Interviewer: The target is a PqqD family protein from Sphingomonas, and the binder is a nanobody.

Target sequence: MSATYRRTAATMSTDVGDDVVALQADRGFAYGMEEVTATVWRLLEEPRGIDDLVARLTSEYEVDDAQCRAEVVALLEQMTSEGLVEEVR

Starting nanobody: QLQLVESGGGLVQAGGSLRLSCTASGSIYRMGWFRQGPGKEREFVASIRWSDGIAYYVDSVKGRFTISRDNAKNTLYLQMNSLKSEDTAVYYCAALPLRTRLSKLHWGKGTRVTVSS

How does this design sit on the target?

Designer: It has no reliable placement, so its contacts can't be named. All structures and binding effects here are computed, not measured. Numbering runs sequentially along each chain, without an antibody scheme.

Interviewer: Each trial mutates the parent sequence, meaning the best nanobody so far. What does S47D+S103N do?

Designer: Neither serine has a known partner. Predicted binding is reduced, and the variant also lacks a clear pose, so contacts offer no explanation.

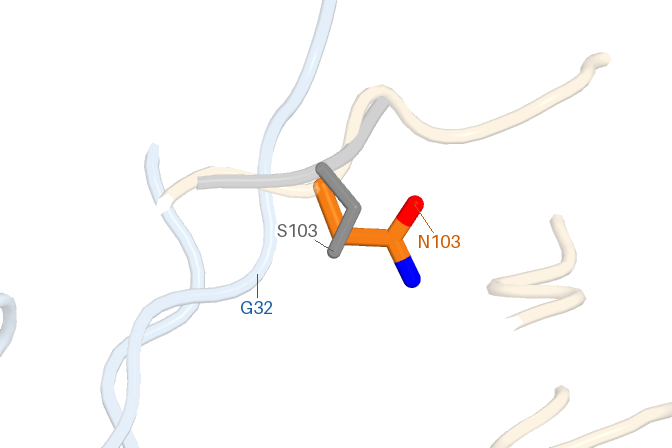
Binder mutation S103N near target Gly32, with the old side chain gray, the new one orange and the target blue. Here and below, any dashes link polar atoms that lie close in one sampled model; some don't hold up in repeat predictions, and the text doesn't count them.

Interviewer: What about K104I?

Designer: Lys104's contacts are likewise unknown. The mutation is computed to be unfavorable. It trades a positive charge for a branched hydrocarbon, but with the pose still uncertain, the cause stays open.

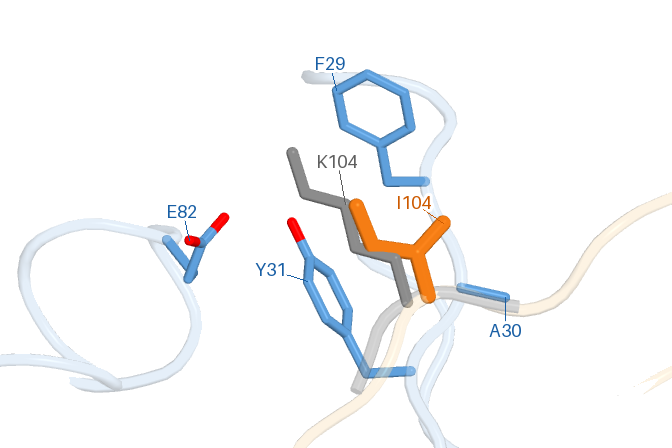
K104I beside target Phe29, Ala30, Tyr31 and Glu82.

Interviewer: And T100N?

Designer: Thr100 has no assignable contacts. Predicted binding is improved, and this becomes the parent sequence. The nanobody now takes a definite pose, although Asn100 only grazes target Glu34, too little to explain the gain.

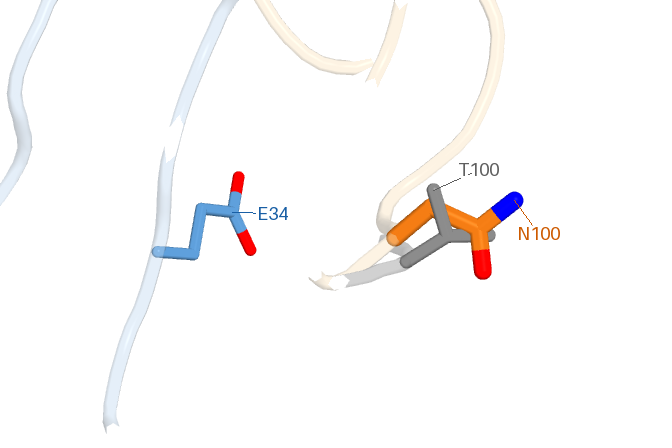
T100N beside target Glu34.

Interviewer: How does S103M fare?

Designer: Ser103 hydrogen-bonds to target Gly32, backbone to backbone. With methionine, predicted binding is greatly improved, and the mutation is carried forward. Met103 keeps that bond and lies against target Gly32 and Glu34. Binder Arg30 gains a salt bridge to that glutamate, while binder Arg101 loses its backbone bond to it. The longer, flexible side chain probably covers surface that serine cannot reach.

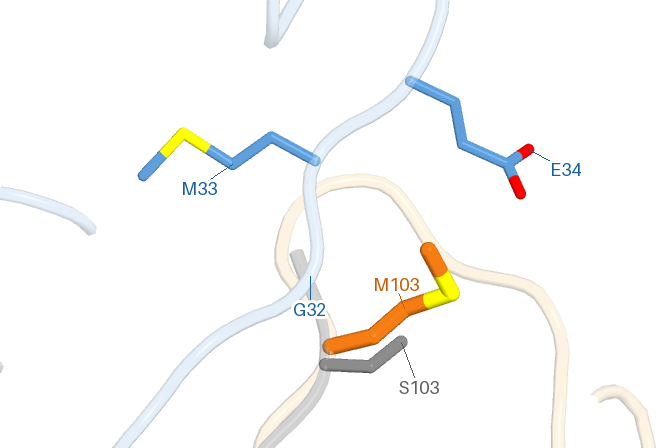
S103M with target Gly32, Met33 and Glu34.

Interviewer: What happens with R30L?

Designer: Arg30 forms salt bridges with target Asp19 and Glu34. Leucine is computed to be strongly unfavorable, leaving no dependable pose. It cannot pair with carboxylates, which suggests that those charge pairs help anchor the nanobody.

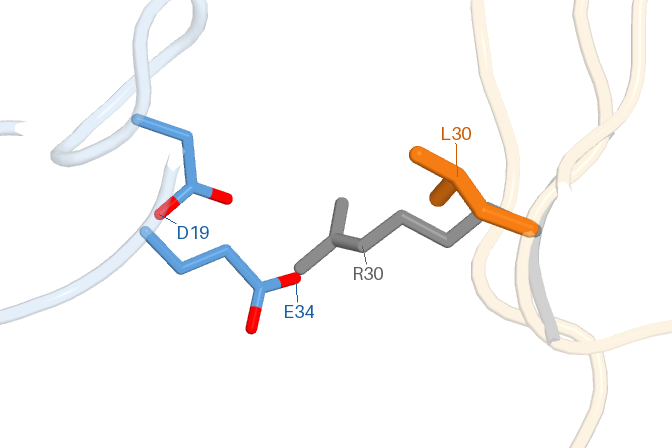
R30L laid onto the parent sequence's pose, near target Asp19 and Glu34.

Interviewer: And R99N?

Designer: Arg99 pairs with the charges of target Glu34 and Glu35. Predicted binding is sharply reduced. Asn99 merely brushes Glu34, binder Arg30 loses its bridge there, and binder Phe34 and Phe44 leave target Val21 and Val16. New contacts, from binder Tyr29 to target Asp19 and binder Leu96 to target Gly32, don't compensate. A short, neutral amide apparently cannot hold this acidic loop.

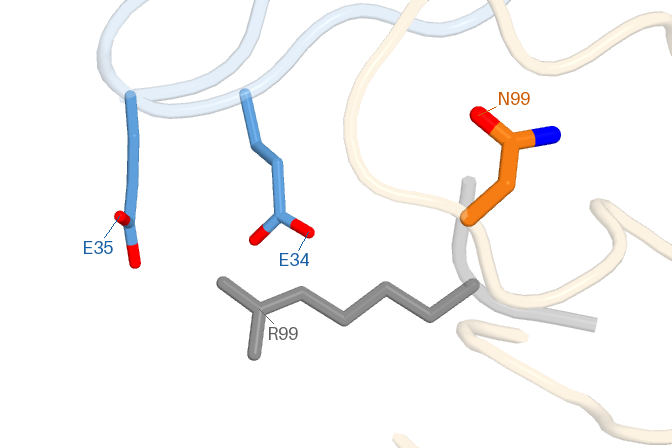
R99N with target Glu34 and Glu35.

Interviewer: What does L102K+M103S give?

Designer: Leu102 nestles among target Tyr31, Met33, Gln78, Met79 and Leu84, while Met103 covers target Gly32 and Glu34. The pair is computed to be highly unfavorable, and the pose becomes uncertain. Serine undoes an earlier gain, and lysine brings charge to a mostly nonpolar pocket, so both may contribute.

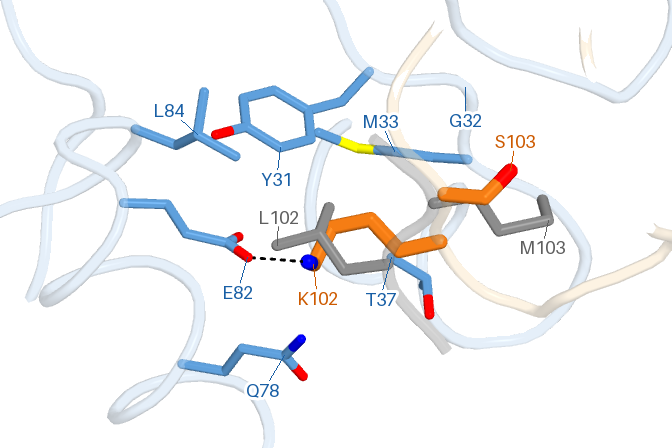
L102K+M103S amid target Tyr31, Gly32, Met33, Gln78 and Leu84.

Interviewer: How about Y29Q?

Designer: Binder Tyr29 rests against target Glu34 and hydrogen-bonds to it. Predicted binding is greatly reduced, with no settled placement. Glutamine can also form hydrogen bonds, so the ring's shape and reach probably matter.

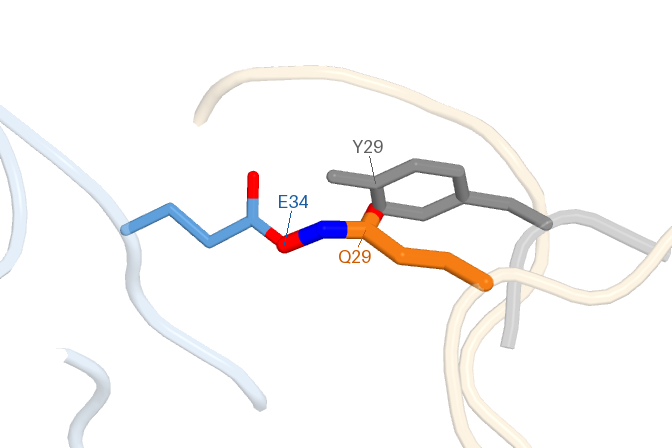
Y29Q beside target Glu34.

Interviewer: And R101Y+K104V?

Designer: Arg101 has a backbone hydrogen bond to target Thr37, bridges to Glu71 and touches Leu75. Binder Lys104 lies along target Phe29 and Tyr31 and pairs with Glu82. Here predicted binding is reduced. Tyr101 keeps only the Thr37 bond, and Val104 only the Tyr31 contact. Lost charge pairing or packing at either position could be responsible.

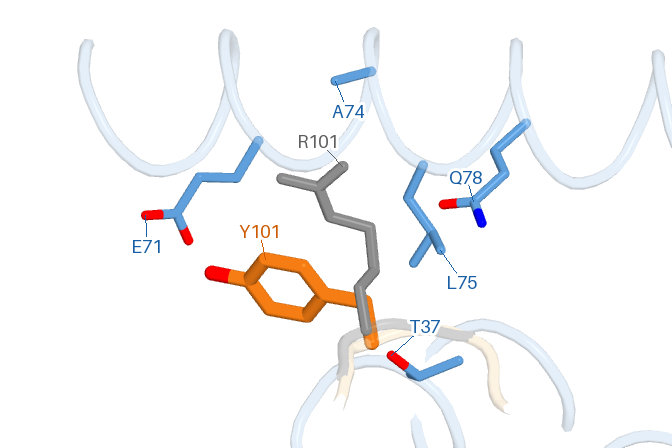
R101Y with target Thr37, Glu71, Ala74, Leu75 and Gln78.

Interviewer: What comes of R99T?

Designer: Arg99, again, bridges to target Glu34 and Glu35. Threonine is computed to be very unfavorable and scarcely reaches Glu34. Binder Tyr29 and Arg30 lose their bonds to that glutamate, and binder Phe34 leaves target Val21. Binder Tyr29, Leu96 and Leu102 pick up target Asp19, Gly32 and Gln78, respectively. As with asparagine, missing length and charge seem the likely cause.

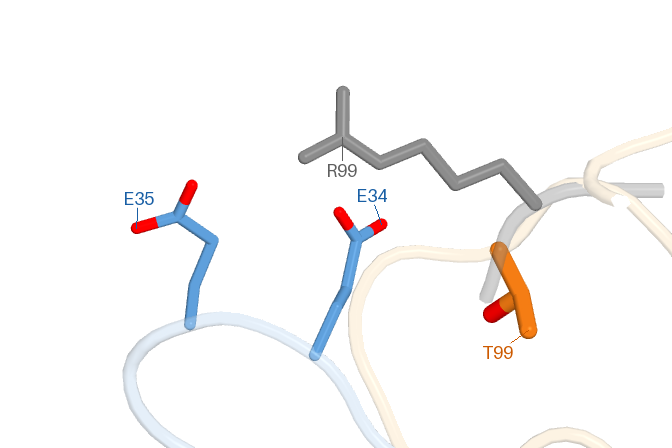
R99T with target Glu34 and Glu35.

Interviewer: What about Y29F+L105D?

Designer: Tyr29 hydrogen-bonds to target Glu34. Leu105 pairs backbones with target Ala30 and leans on it and Tyr31. Predicted binding is heavily reduced, and no clear pose emerges. Removing the tyrosine's hydroxyl could hurt, as could placing an acid on nonpolar surface, but the effects aren't separated.

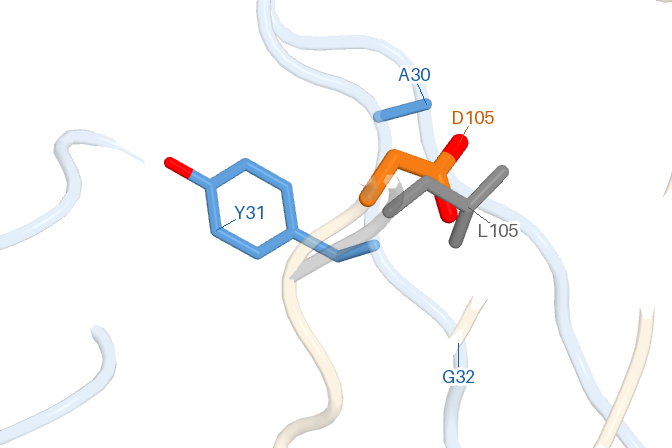
L105D near target Ala30, Tyr31 and Gly32.

Interviewer: And R30A+L102K?

Designer: Arg30 engages target Asp19 and Glu34, and Leu102 occupies the target's nonpolar pocket. The combination is computed to be strongly unfavorable, and the nanobody can't be placed reliably. Losing Arg30 was already costly alone, so lysine's share is unclear.

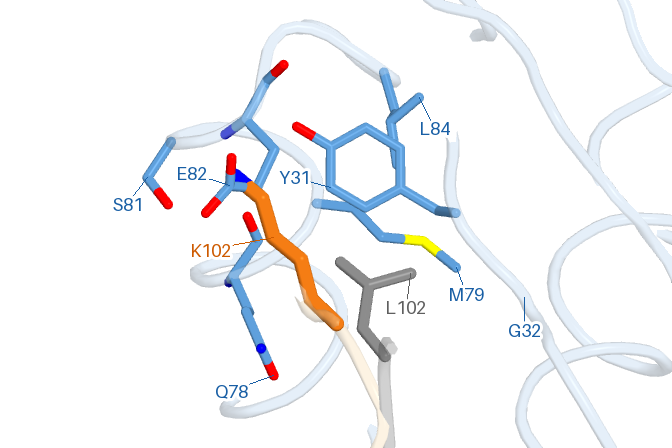
L102K laid onto the parent sequence's pose, near target Tyr31, Gln78, Met79, Glu82 and Leu84.

Interviewer: How does R101V do?

Designer: Arg101 contacts target Thr37, Glu71 and Leu75. Predicted binding is essentially unchanged, and the parent sequence stays. Val101 retains just the backbone bond to Thr37, so the arginine side chain looks dispensable. That points toward K104V in the earlier pair, although tyrosine at 101 may behave differently from valine.

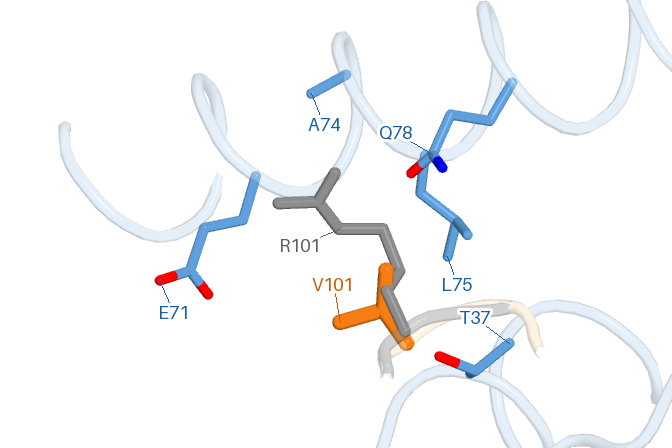
R101V with target Thr37, Glu71, Ala74, Leu75 and Gln78.

Interviewer: What happens with R30H+M103W?

Designer: Arg30 bridges to target Asp19 and Glu34, and Met103 sits over target Gly32 and Glu34. Predicted binding is much reduced, without a trustworthy pose. Histidine is shorter than arginine and mostly neutral, while tryptophan may be too bulky. Either could account for it.

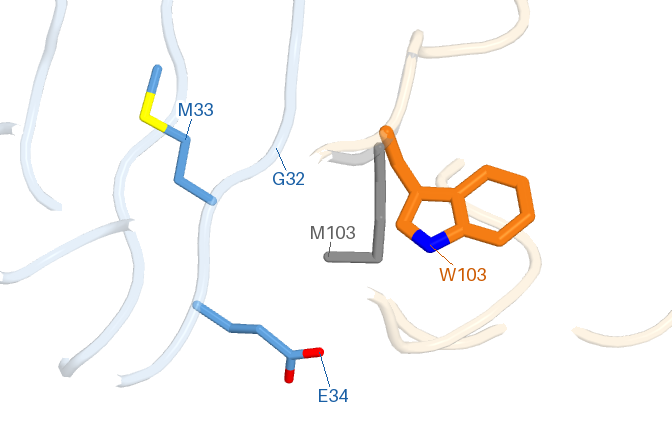
M103W with target Gly32, Met33 and Glu34.

Interviewer: And R101F+M103V?

Designer: Arg101 reaches target Thr37, Glu71 and Leu75, while Met103 meets target Gly32 and Glu34. Together the mutations are computed to be highly unfavorable, leaving the placement unresolved. Since position 101 tolerates valine, losing methionine's reach is a plausible cause, but the phenylalanine ring could also interfere.

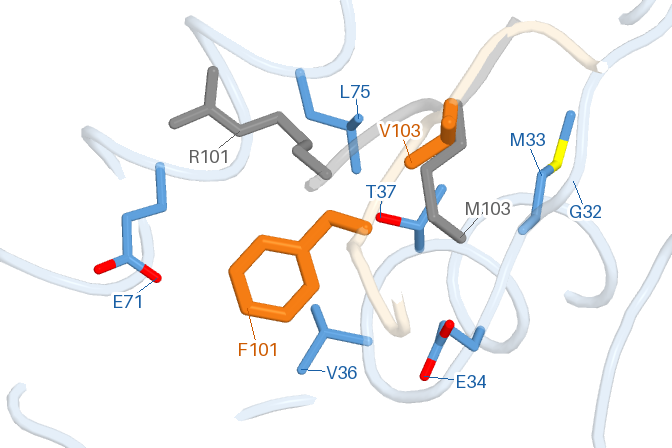
R101F+M103V near target Gly32, Glu34, Thr37, Glu71 and Leu75.

Interviewer: What about R101Y+M103Q?

Designer: The same arginine and methionine contacts are involved. Predicted binding is greatly reduced, and the pose is again undefined. Glutamine approaches methionine's length but is polar, so it may suit this surface poorly. The tyrosine's part can't be separated out.

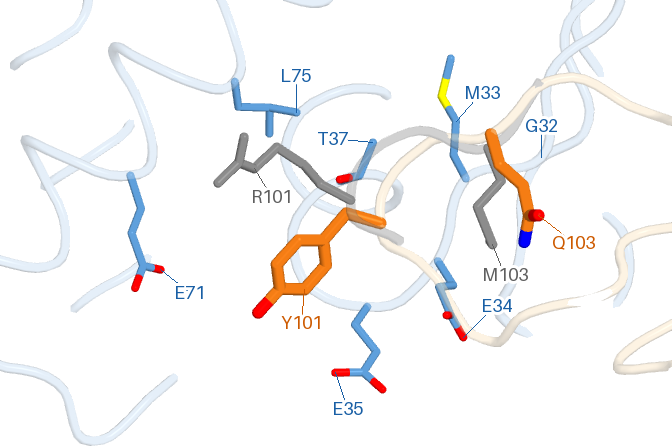
R101Y+M103Q near target Gly32, Glu34, Thr37, Glu71 and Leu75.

Interviewer: What does N100S+L105N give?

Designer: Asn100 has no persistent partner in the parent sequence. Leu105 pairs backbones with target Ala30 and touches it and Tyr31. Predicted binding is improved, and both mutations are kept. Ser100 has no regular contact either. Asn105 gives up Tyr31 but keeps the Ala30 contacts and adds a hydrogen bond to that residue's backbone. Binder Phe34 now meets target Ala30, binder Lys104 presses against target Glu82, and binder Trp107 bonds to target Gly28's backbone. An amide may suit this exposed strand, though neither mutation is tested alone.

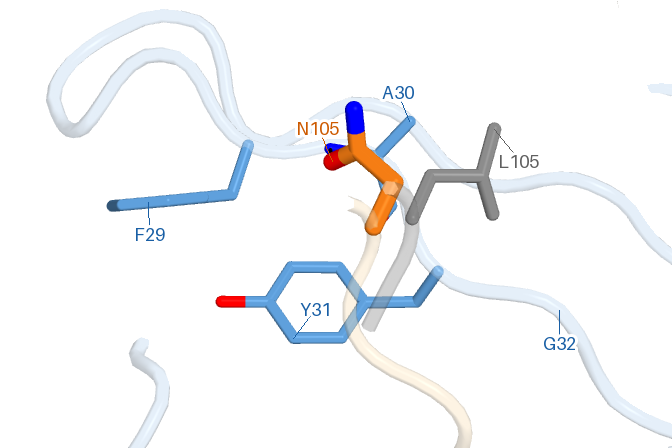
L105N with target Phe29, Ala30, Tyr31 and Gly32.

Interviewer: And L102M?

Designer: Leu102 sits among target Tyr31, Met33, Gln78, Met79 and Leu84. Methionine is computed to be strongly unfavorable. It touches the same residues plus target Glu82, against which binder Lys104 no longer packs. Those contacts hardly explain so large a drop; perhaps leucine's branched shape fits better.

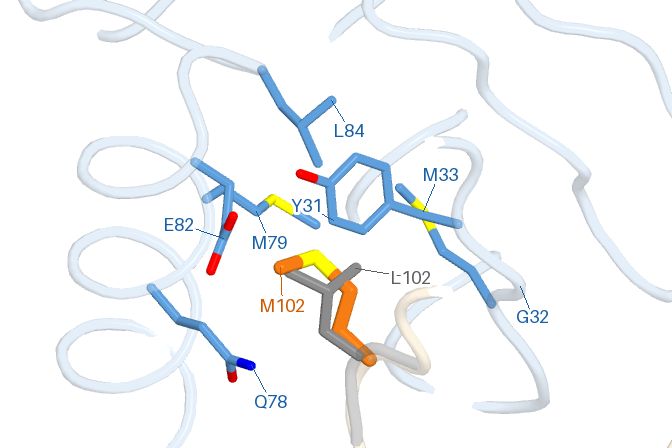
L102M amid target Tyr31, Met33, Gln78, Met79, Glu82 and Leu84.

Interviewer: Which design ranks highest overall?

Designer: The one carrying T100S+S103M+L105N relative to the start. Its predicted binding is greatly improved, and its interface is modelled with confidence.

Its sequence: QLQLVESGGGLVQAGGSLRLSCTASGSIYRMGWFRQGPGKEREFVASIRWSDGIAYYVDSVKGRFTISRDNAKNTLYLQMNSLKSEDTAVYYCAALPLRSRLMKNHWGKGTRVTVSS

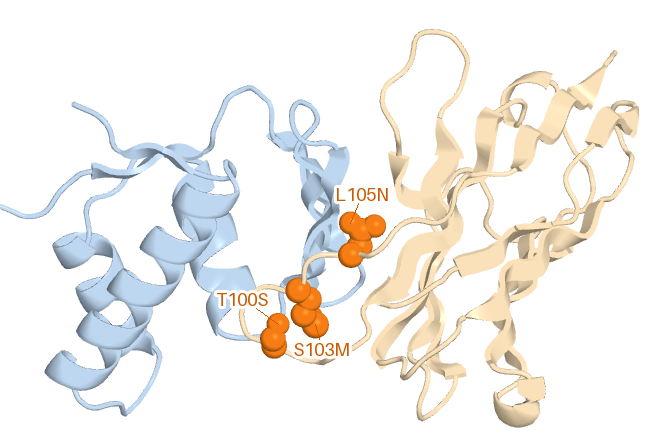
The whole final complex, with the target pale blue, the binder pale orange and the side chains of T100S+S103M+L105N as orange spheres.

Interviewer: So what does this target want from a binder?

Designer: The predictions favor backbone pairing with the target's strand at Ala30 and Gly32, through binder positions 105 and 103. They prefer methionine at 103 and leucine at 102, in the pocket between that strand and a helix. Asparagine at 105 does well alongside serine at 100.

For the target's acidic Asp19, Glu34 and Glu35, they favor long, positive side chains at binder positions 30 and 99, with tyrosine at 29. Binder Lys104 probably earns its place by spanning target Phe29, Tyr31 and Glu82. Binder Phe34, Glu41, Phe44, Tyr56 and Trp107 complete the modelled interface but are untested, while position 101 accepts valine.

The predictions argue against shortening or neutralizing binder Arg30 or Arg99, replacing Tyr29, or swapping Leu102 even for methionine. Aromatic rings at 101 and aspartate at 105 also warrant caution, though they appear only in combinations.